Q: The target is a bacterial DUF3126 domain-containing protein, with this sequence: MNPYEIKKLNVYFKRMFGSGIDIKPRVNQTDSVEVFINSEFIGLIYKDDEDGEISYNFSMSILNDDL

The starting binder is an antibody Fv: VH: QVQLQQSGAELVKPGASVKLSCKASGYTFTSYFMHWVKQRPGQGLEWIGEIWVYYEDVNYNQIFEGKATLTVDKSSTTAYLQLSSLTSEDSAVYYCARVDDKVLSLGYWGQGTSVTVSS VL: DIVMTQSPSSLTVTAGEKVTMTCKSSQSLLYVSTNKYLLTWYQQIPGQPPKLLIYWASNRHSGVPDRFTGSGSGTDFTLTISSVQAEDLAVYYCQNMLKLPSTFGVGTKLELK

Here is the predicted structure of the unmutated complex.
């Protein structure tokens, strides 16, 4: 994912989840980015470019010990 | 063909406001940020800010906060720059520009609009 | 804010000479995903809007002659014109495209004798 895509995703996520969102690129990784809320890592966004259709998938793992 | 057609030159008095337009054509207007750039006579380029047309989300250069207001009209595919409380320092050429997202640089520029603030 | 510092402020050269100008950023322009630098060069001919010249520090935009070469890394970037032509009379600007605000350098003016 390039900086322009990250800028768009930041706008999208801030509108959905609030101003504490920060989306950061990953070192040597071009297919995914890290999502933080109030400096806490909450998941990854993966780009899916299959069949000429672009989509973005957010994944957050919730550990049973955190419940 | 991407085209950015800007409104004509403005002669305005100090303390007034002016609203400059940038008519976009040849692409999906809502899919891109529109950038605005100021250039005073004989001087360099200053980045004013950008607006993501779809969400109307604006990022300003802090030196233009309170001076500049970026808006859009999606139905007419037109972006606007409003300048308030005009002074002689606001006399400049103002450009609208769109990123070329394949190269992540400002690849498409309007012709510029000259604003002259005269007392 | 990332401050973009260009030098020299102006150059006067004879046609056919090699010209080098620099752009320094106050912070790295590295995009860590690809290890490429998000630094853009523009050419502005008098009376015209700026024209995209070099993107990602070293890539020539479509239609830009081979005599224009962008190079550099980190915070230090160079635009080189190997043999200056009369049509190269312009002001050259660098821009940070990595972080907001997307600041410009003050420009380097190229003049021919």
């Amino acid at each position: 994912m390039n900086p322009y895509e990250i800028k768009k995703l930041n706008v999208y996520f801030k509108r959905m989840f609030g101003s504490g969102i920060d989306i950061k690129p990953r070192v040597n990784q071009t297919d995914s980015v890290e999502v933080f809320i109030n400096s806490e890592f909450i998941g990854l966004i993966y780009k899916d470019d299959e069949d000429g259709e672009i989509s973005y998938n957010f994944s957050m793992s919730i550990l049973n010990d955190d419940l | 063909q991407v085209q950015l057609q800007q409104s004509g030159a403005e002669l305005v008095k100090p303390g007034a406001s002016v609203k400059l337009s940038c008519k976009a054509s040849g692409y999906t207007f809502t899919s891109y940020f529109m950038h605005w750039v100021k250039q005073r006579p004989g001087q360099g380029l200053e980045w004013i800010g950008e607006i993501w047309v779809y969400y109307e989300d604006v990022n300003y250069n802090q030196i233009f906060e309170g001076k500049a207001t970026l808006t859009v009209d999606k139905s007419s595919t037109t972006a606007y720059l409003q300048l308030s409380s005009l002074t002689s320092e606001d006399s400049a050429v103002y450009y609208c520009a769109r990123v070329d997202d394949k190269v992540l640089s400002l690849g498409y520029w309007g012709q510029g609009t000259s604003v002259t603030v005269s007392s | 804010d990332i401050v973009m510092t260009q030098s020299p402020s102006s150059l006067t050269v004879t046609a056919g000479e090699k010209v080098t100008m620099t752009c320094k950023s106050s912070q790295s322009l590295l995009y860590v995903s690809t290890n490429k630098y998000l630094l853009t060069w523009y050419q502005q001919i008098p009376g015209q809007p700026p024209k995209l010249l070099i993107y990602w520090a070293s890539n020539r935009h479509s239609g830009v002659p081979d005599r224009f070469t962008g190079s550099g890394s980190g915070t230090d970037f160079t635009l080189t014109i190997s043999s200056v032509q009369a049509e190269d009379l312009a002001v050259y600007y660098c821009q940070n495209m990595l972080k907001l605000p997307s600041t410009f350098g003050v420009g380097t003016k190229l003049e021919l004798k």

Where does it sit?

A: It covers a helical stretch of the target, including Pro3, Tyr4, Lys7, Lys8, Val11, Tyr12 and Arg15, along with Met1, Asn2 and the loop from Pro25 to Thr30. The heavy chain mainly faces the helix, and the light chain faces the N-terminus and the loop. Numbering is sequential along each chain.

All structures and outcomes here are computed, so they are plausible but experimentally untested. Each variant is compared with the reference, the best design so far.

Q: What happens with heavy-chain Tyr55→Ile / light-chain Thr34→Leu?

A: The calculation disfavors it. Heavy-chain Tyr55, in CDR-H2, lies against target Val11, Tyr12 and Arg15, while the shorter Ile reaches only Val11. Light-chain position 34 just grazes target Thr30 either way. Heavy-chain Asp57 also loses target Val11, and light-chain Asn35 loses its hydrogen bond to target Asn28. The missing ring is a plausible cause, though neither mutation is isolated.

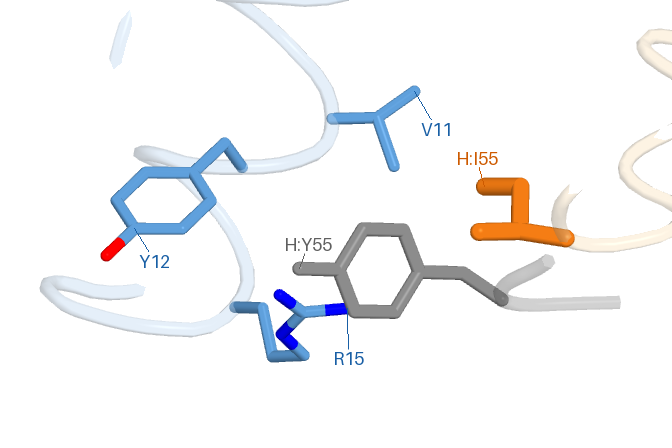
Heavy-chain Tyr55→Ile beside target Val11, Tyr12 and Arg15, with the old side chain gray, the new one orange and the target's residues blue. The close-ups each come from a single predicted structure, whose polar contacts are dashed; the discussion ignores those that don't recur across predictions.

Q: And heavy-chain Tyr32→Glu/Tyr55→Phe?

A: This is predicted to be tolerated, with no real gain, so the reference stays. Phe55 keeps the contacts with target Val11, Tyr12 and Arg15, suggesting that the ring matters more than the hydroxyl. Glu32, in CDR-H1, gives up only a glancing touch on target Tyr4.

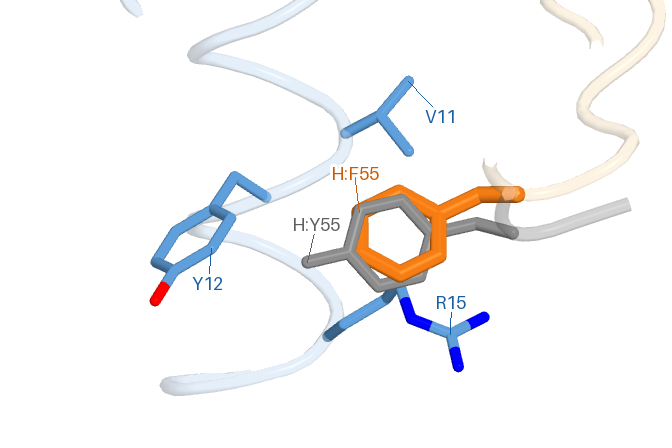
Heavy-chain Tyr55→Phe with target Val11, Tyr12 and Arg15.

Q: How does light-chain Tyr31→Arg/Trp56→Ile fare?

A: It is predicted to be severely damaging, and the complex has no reliable arrangement. In the reference, light-chain Tyr31 of CDR-L1 hydrogen-bonds to the backbone of target Met1 and nestles among Met1, Asn2, Pro3, Ile6 and Pro25. A flexible, charged Arg probably suits that largely nonpolar patch poorly. Light-chain Trp56 has no stable target contact, but its replacement may contribute too.

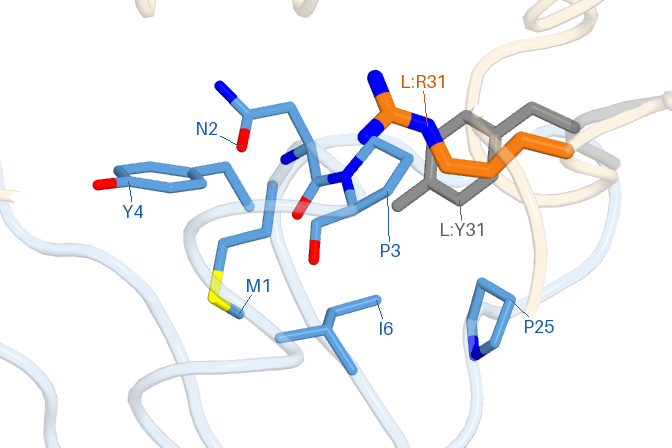
Light-chain Tyr31→Arg, overlaid on the reference pose, with target Met1, Asn2, Pro3, Tyr4, Ile6 and Pro25.

Q: What about heavy-chain Ser31→Tyr/Tyr55→Lys?

A: The variant is disfavored. Position 31 keeps its backbone hydrogen bond to target Lys8, but Lys55, like Ile, retains only Val11 and brings a positive charge near target Arg15. New hydrogen bonds form from heavy-chain Glu50, Tyr54 and Asp101 to target Tyr4, Arg15 and Asn2, respectively. They apparently do not offset the lost packing, which includes heavy-chain Asp57 against target Val11 and light-chain Tyr31 against target Pro25.

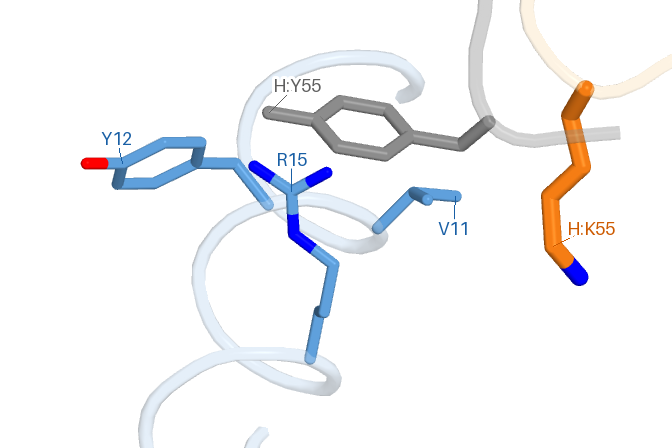
Heavy-chain Tyr55→Lys with target Val11, Tyr12 and Arg15.

Q: What does heavy-chain Phe33→Ala do?

A: The calculation strongly disfavors it and finds no dependable placement. Phe33, in CDR-H1, rests against target Tyr4 and Lys7 and makes a backbone hydrogen bond to Tyr4. Ala could still offer that backbone, so the missing ring is the likely cause.

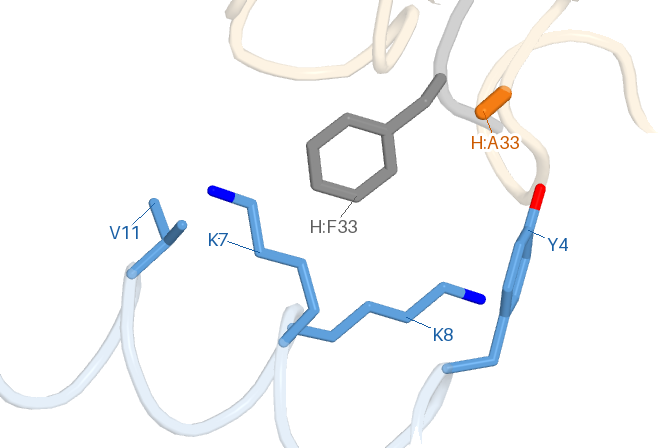
Heavy-chain Phe33→Ala with target Tyr4, Lys7, Lys8 and Val11.

Q: And light-chain Tyr31→Trp?

A: It is predicted to be damaging. Trp still contacts target Asn2, Pro3, Ile6 and Pro25, but loses Met1, including the hydrogen bond to its backbone. An aromatic ring seems to preserve most of the fit, while Tyr's shape and hydroxyl complete it.

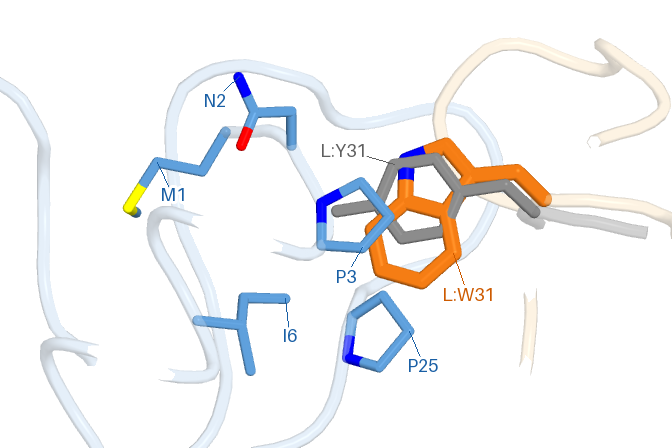
Light-chain Tyr31→Trp with target Met1, Asn2, Pro3, Ile6 and Pro25.

Q: How about heavy-chain Trp52→Tyr?

A: The calculation favors it, and it becomes the reference. Both residues sit against target Lys8 and Val11 from CDR-H2, so their contacts do not explain the gain. The smaller ring may simply fit the helix surface more comfortably.

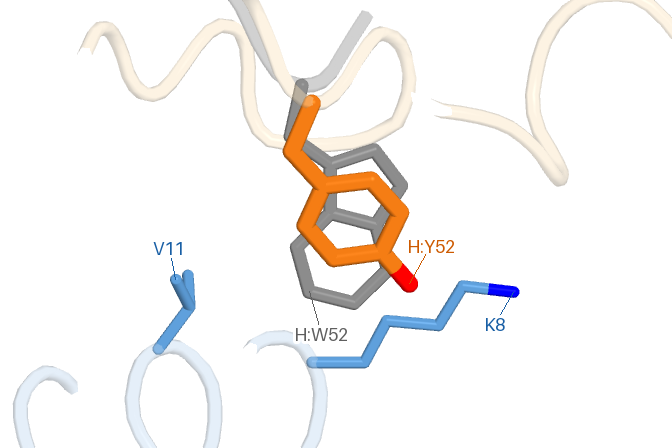
Heavy-chain Trp52→Tyr with target Lys8 and Val11.

Q: What comes of light-chain Leu100→Phe?

A: It is predicted to be neutral and is not kept. Leu100, in CDR-L3, touches target Lys7, whereas Phe makes no lasting target contact. That touch appears dispensable.

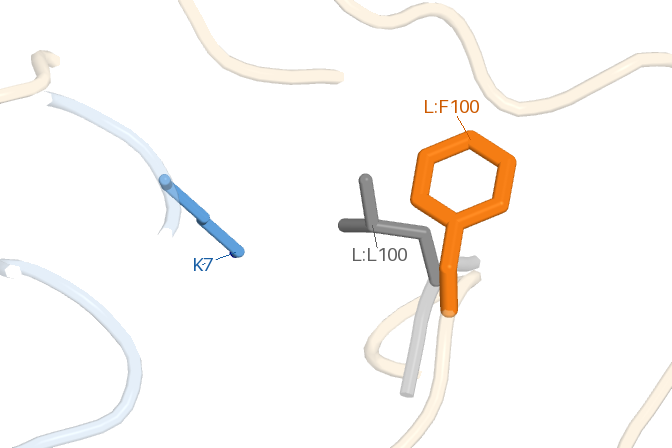
Light-chain Leu100→Phe with target Lys7.

Q: What about heavy-chain Glu50→Tyr/Tyr52→Ser?

A: This variant is heavily disfavored, with no trustworthy pose. It removes both the salt bridge from Glu50 to target Lys7 and the ring that covers target Lys8 and Val11. Either loss could matter, and their shares cannot be separated.

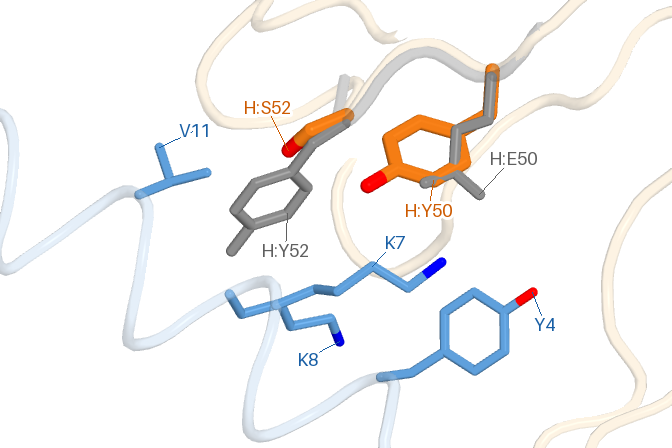
Heavy-chain Glu50→Tyr/Tyr52→Ser, overlaid on the reference pose, with target Tyr4, Lys7, Lys8 and Val11.

Q: How does light-chain Tyr31→Thr turn out?

A: The predicted damage is large. Tyr in the current reference bonds to the target Met1 backbone and contacts Asn2, Pro3 and Pro25, while Thr only brushes Pro3. Its hydroxyl presumably sits on too short a side chain to substitute. Heavy-chain contacts shift too: Tyr32, Phe33 and Asp101 gain interactions with target Tyr4, while His35 loses its hydrogen bond there.

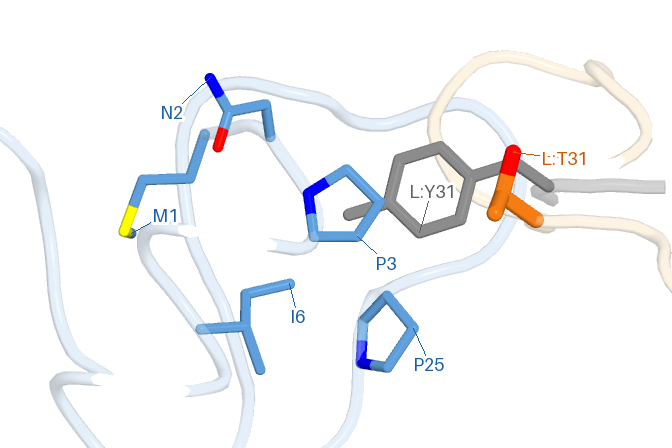
Light-chain Tyr31→Thr with target Met1, Asn2, Pro3, Ile6 and Pro25.

Q: And light-chain Tyr31→Leu/Leu100→Trp?

A: The calculation disfavors it sharply and cannot place the binder with confidence. Leu31 is hydrophobic but lacks the ring and hydroxyl that meet the target's N-terminus. That fits the other results at this position, although a bulky Trp100 near target Lys7 could add to the harm.

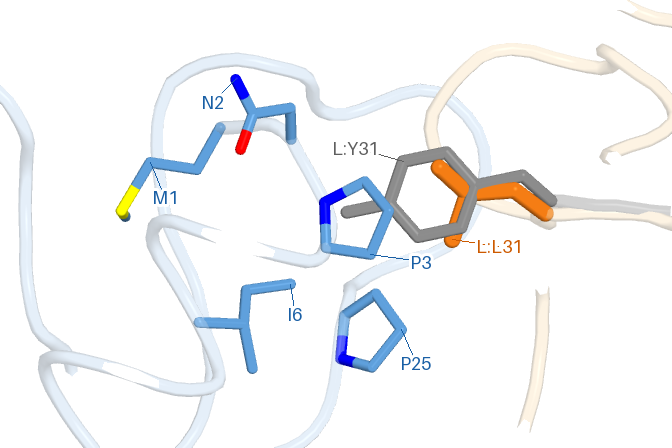
Light-chain Tyr31→Leu with target Met1, Asn2, Pro3, Ile6 and Pro25.

Q: What happens with heavy-chain Leu104→Phe / light-chain Tyr31→Pro?

A: It is predicted to be very damaging. In CDR-H3, position 104 trades contact with target Asn2 and Pro3 for Pro3, Tyr4 and Lys7, while light-chain Pro31 loses steady contact altogether. Heavy-chain Asp57 leaves target Val11 and forms a salt bridge with Arg15. Losing light-chain Tyr31 could account for the outcome, so Phe104 cannot be judged separately.

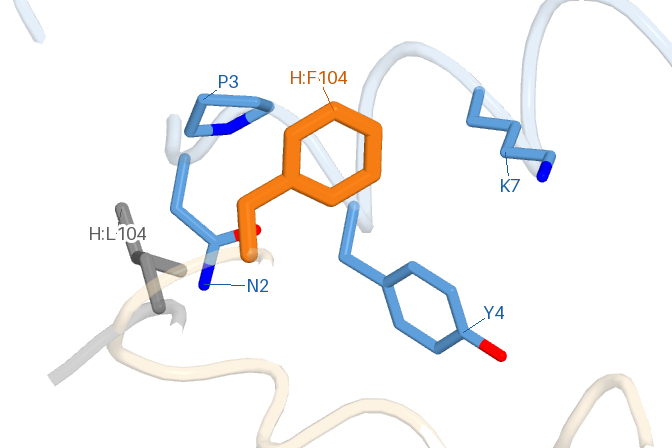
Heavy-chain Leu104→Phe with target Asn2, Pro3, Tyr4 and Lys7.

Q: What about light-chain Tyr31→Leu/Ser33→His?

A: The variant is strongly disfavored, and its position on the target is unresolved. Besides removing Tyr31, it replaces the small Ser33 that hydrogen-bonds to the backbone of target Gln29. His may crowd that loop, but its own effect is unknown.

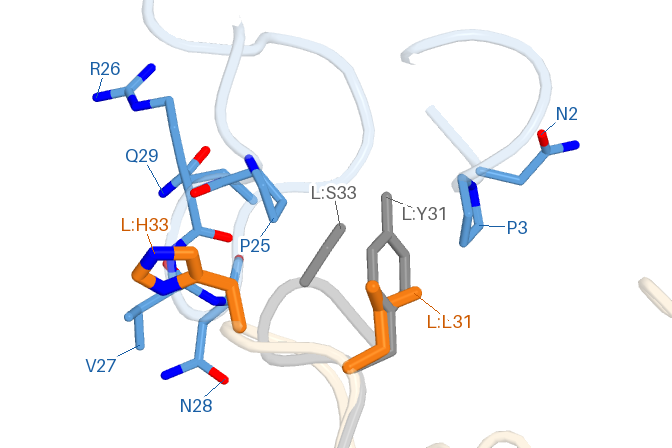
Light-chain Tyr31→Leu/Ser33→His, overlaid on the reference pose, with target Asn2, Pro3 and Pro25 through Gln29.

Q: And heavy-chain Val99→Gln / light-chain Ser33→Leu?

A: Severe damage is predicted, with no reliable pose. Heavy-chain Val99, in CDR-H3, gives target Tyr4 a compact nonpolar neighbor, whereas Gln is longer and polar. Light-chain Leu33 has no hydroxyl to offer the target Gln29 backbone. Either mutation, or both, could be responsible.

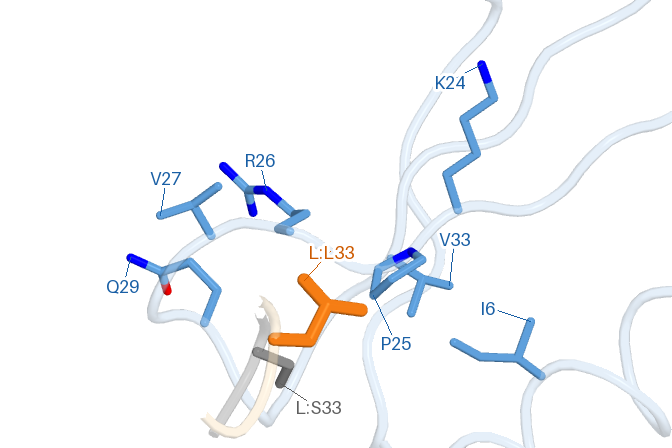
Light-chain Ser33→Leu, overlaid on the reference pose, with target Ile6, Lys24, Pro25, Arg26, Val27, Gln29 and Val33.

Q: How does heavy-chain Asp101→Leu/Lys102→Glu do?

A: It is predicted to be tolerated, leaving the reference unchanged. Asp101, in CDR-H3, only skims target Asn2, while Leu settles against target Tyr4. Position 102 makes no consistent contact with either charge. The added packing brings no net gain here.

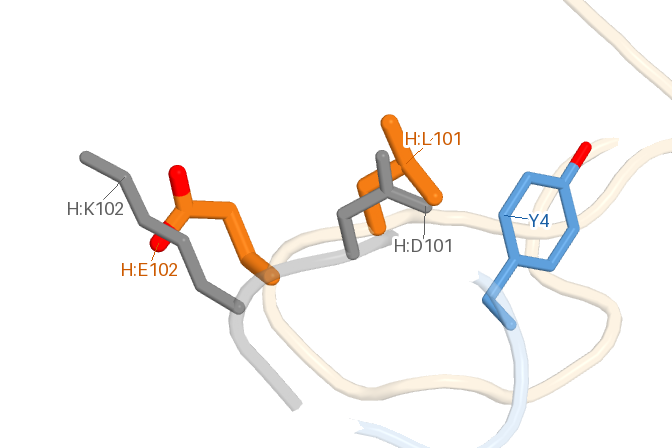
Heavy-chain Asp101→Leu/Lys102→Glu with target Tyr4.

Q: What about heavy-chain Asp101→Leu / light-chain Leu100→Phe?

A: The pair is predicted to be advantageous and becomes the reference. Heavy-chain Leu101 again meets target Tyr4, and light-chain Phe100 again gives up target Lys7. Heavy-chain Phe33 gains a backbone hydrogen bond to Tyr4, heavy-chain Leu104 gains packing there, and light-chain Tyr31 reaches target Ile6. Meanwhile, heavy-chain His35 and light-chain Met97 lose Tyr4, and heavy-chain Phe33 loses target Lys8.

A better nonpolar enclosure of Tyr4 may explain the gain. Each mutation appeared in an earlier neutral variant, however, so the credit belongs to the combination.

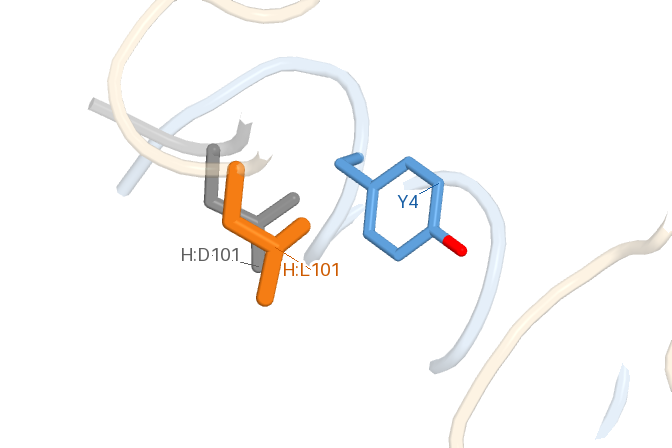
Heavy-chain Asp101→Leu with target Tyr4.

Q: Which design is best overall?

A: The one carrying heavy-chain Trp52→Tyr/Asp101→Leu and light-chain Leu100→Phe. The calculation strongly favors it over the start, although confidence in its interface is only moderate.

Its sequence is: VH: QVQLQQSGAELVKPGASVKLSCKASGYTFTSYFMHWVKQRPGQGLEWIGEIYVYYEDVNYNQIFEGKATLTVDKSSTTAYLQLSSLTSEDSAVYYCARVDLKVLSLGYWGQGTSVTVSS VL: DIVMTQSPSSLTVTAGEKVTMTCKSSQSLLYVSTNKYLLTWYQQIPGQPPKLLIYWASNRHSGVPDRFTGSGSGTDFTLTISSVQAEDLAVYYCQNMLKFPSTFGVGTKLELK

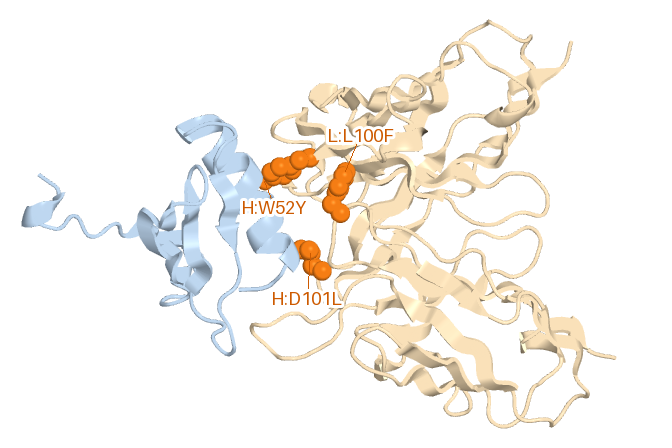
The final complex, with the target pale blue, the binder pale orange and the side chains that differ from the start as orange spheres.

Q: What does this target want from a binder?

A: The predictions favor aromatic and nonpolar cover along the helix and N-terminus, with a few well-placed polar groups. Around target Tyr4, they favor the ring of heavy-chain Phe33, accompanied by Val99, Leu104 and Leu101, the last paired with light-chain Phe100. Further along, they prefer Tyr to Trp at heavy-chain 52, against target Lys8 and Val11, and Tyr or Phe at heavy-chain 55, spanning Val11, Tyr12 and Arg15.

At light-chain 31 they favor Tyr over every replacement tried, probably because it both covers target Pro3 and Pro25 and bonds to the Met1 backbone. The acidic heavy-chain Glu50 opposite target Lys7 and the small light-chain Ser33 beside the target loop also look worth keeping, though their evidence comes only from paired mutations.

The changes to avoid, according to the predictions, are replacing light-chain Tyr31, stripping the ring from heavy-chain Phe33, and putting a nonaromatic side chain such as Ile or Lys at heavy-chain 55.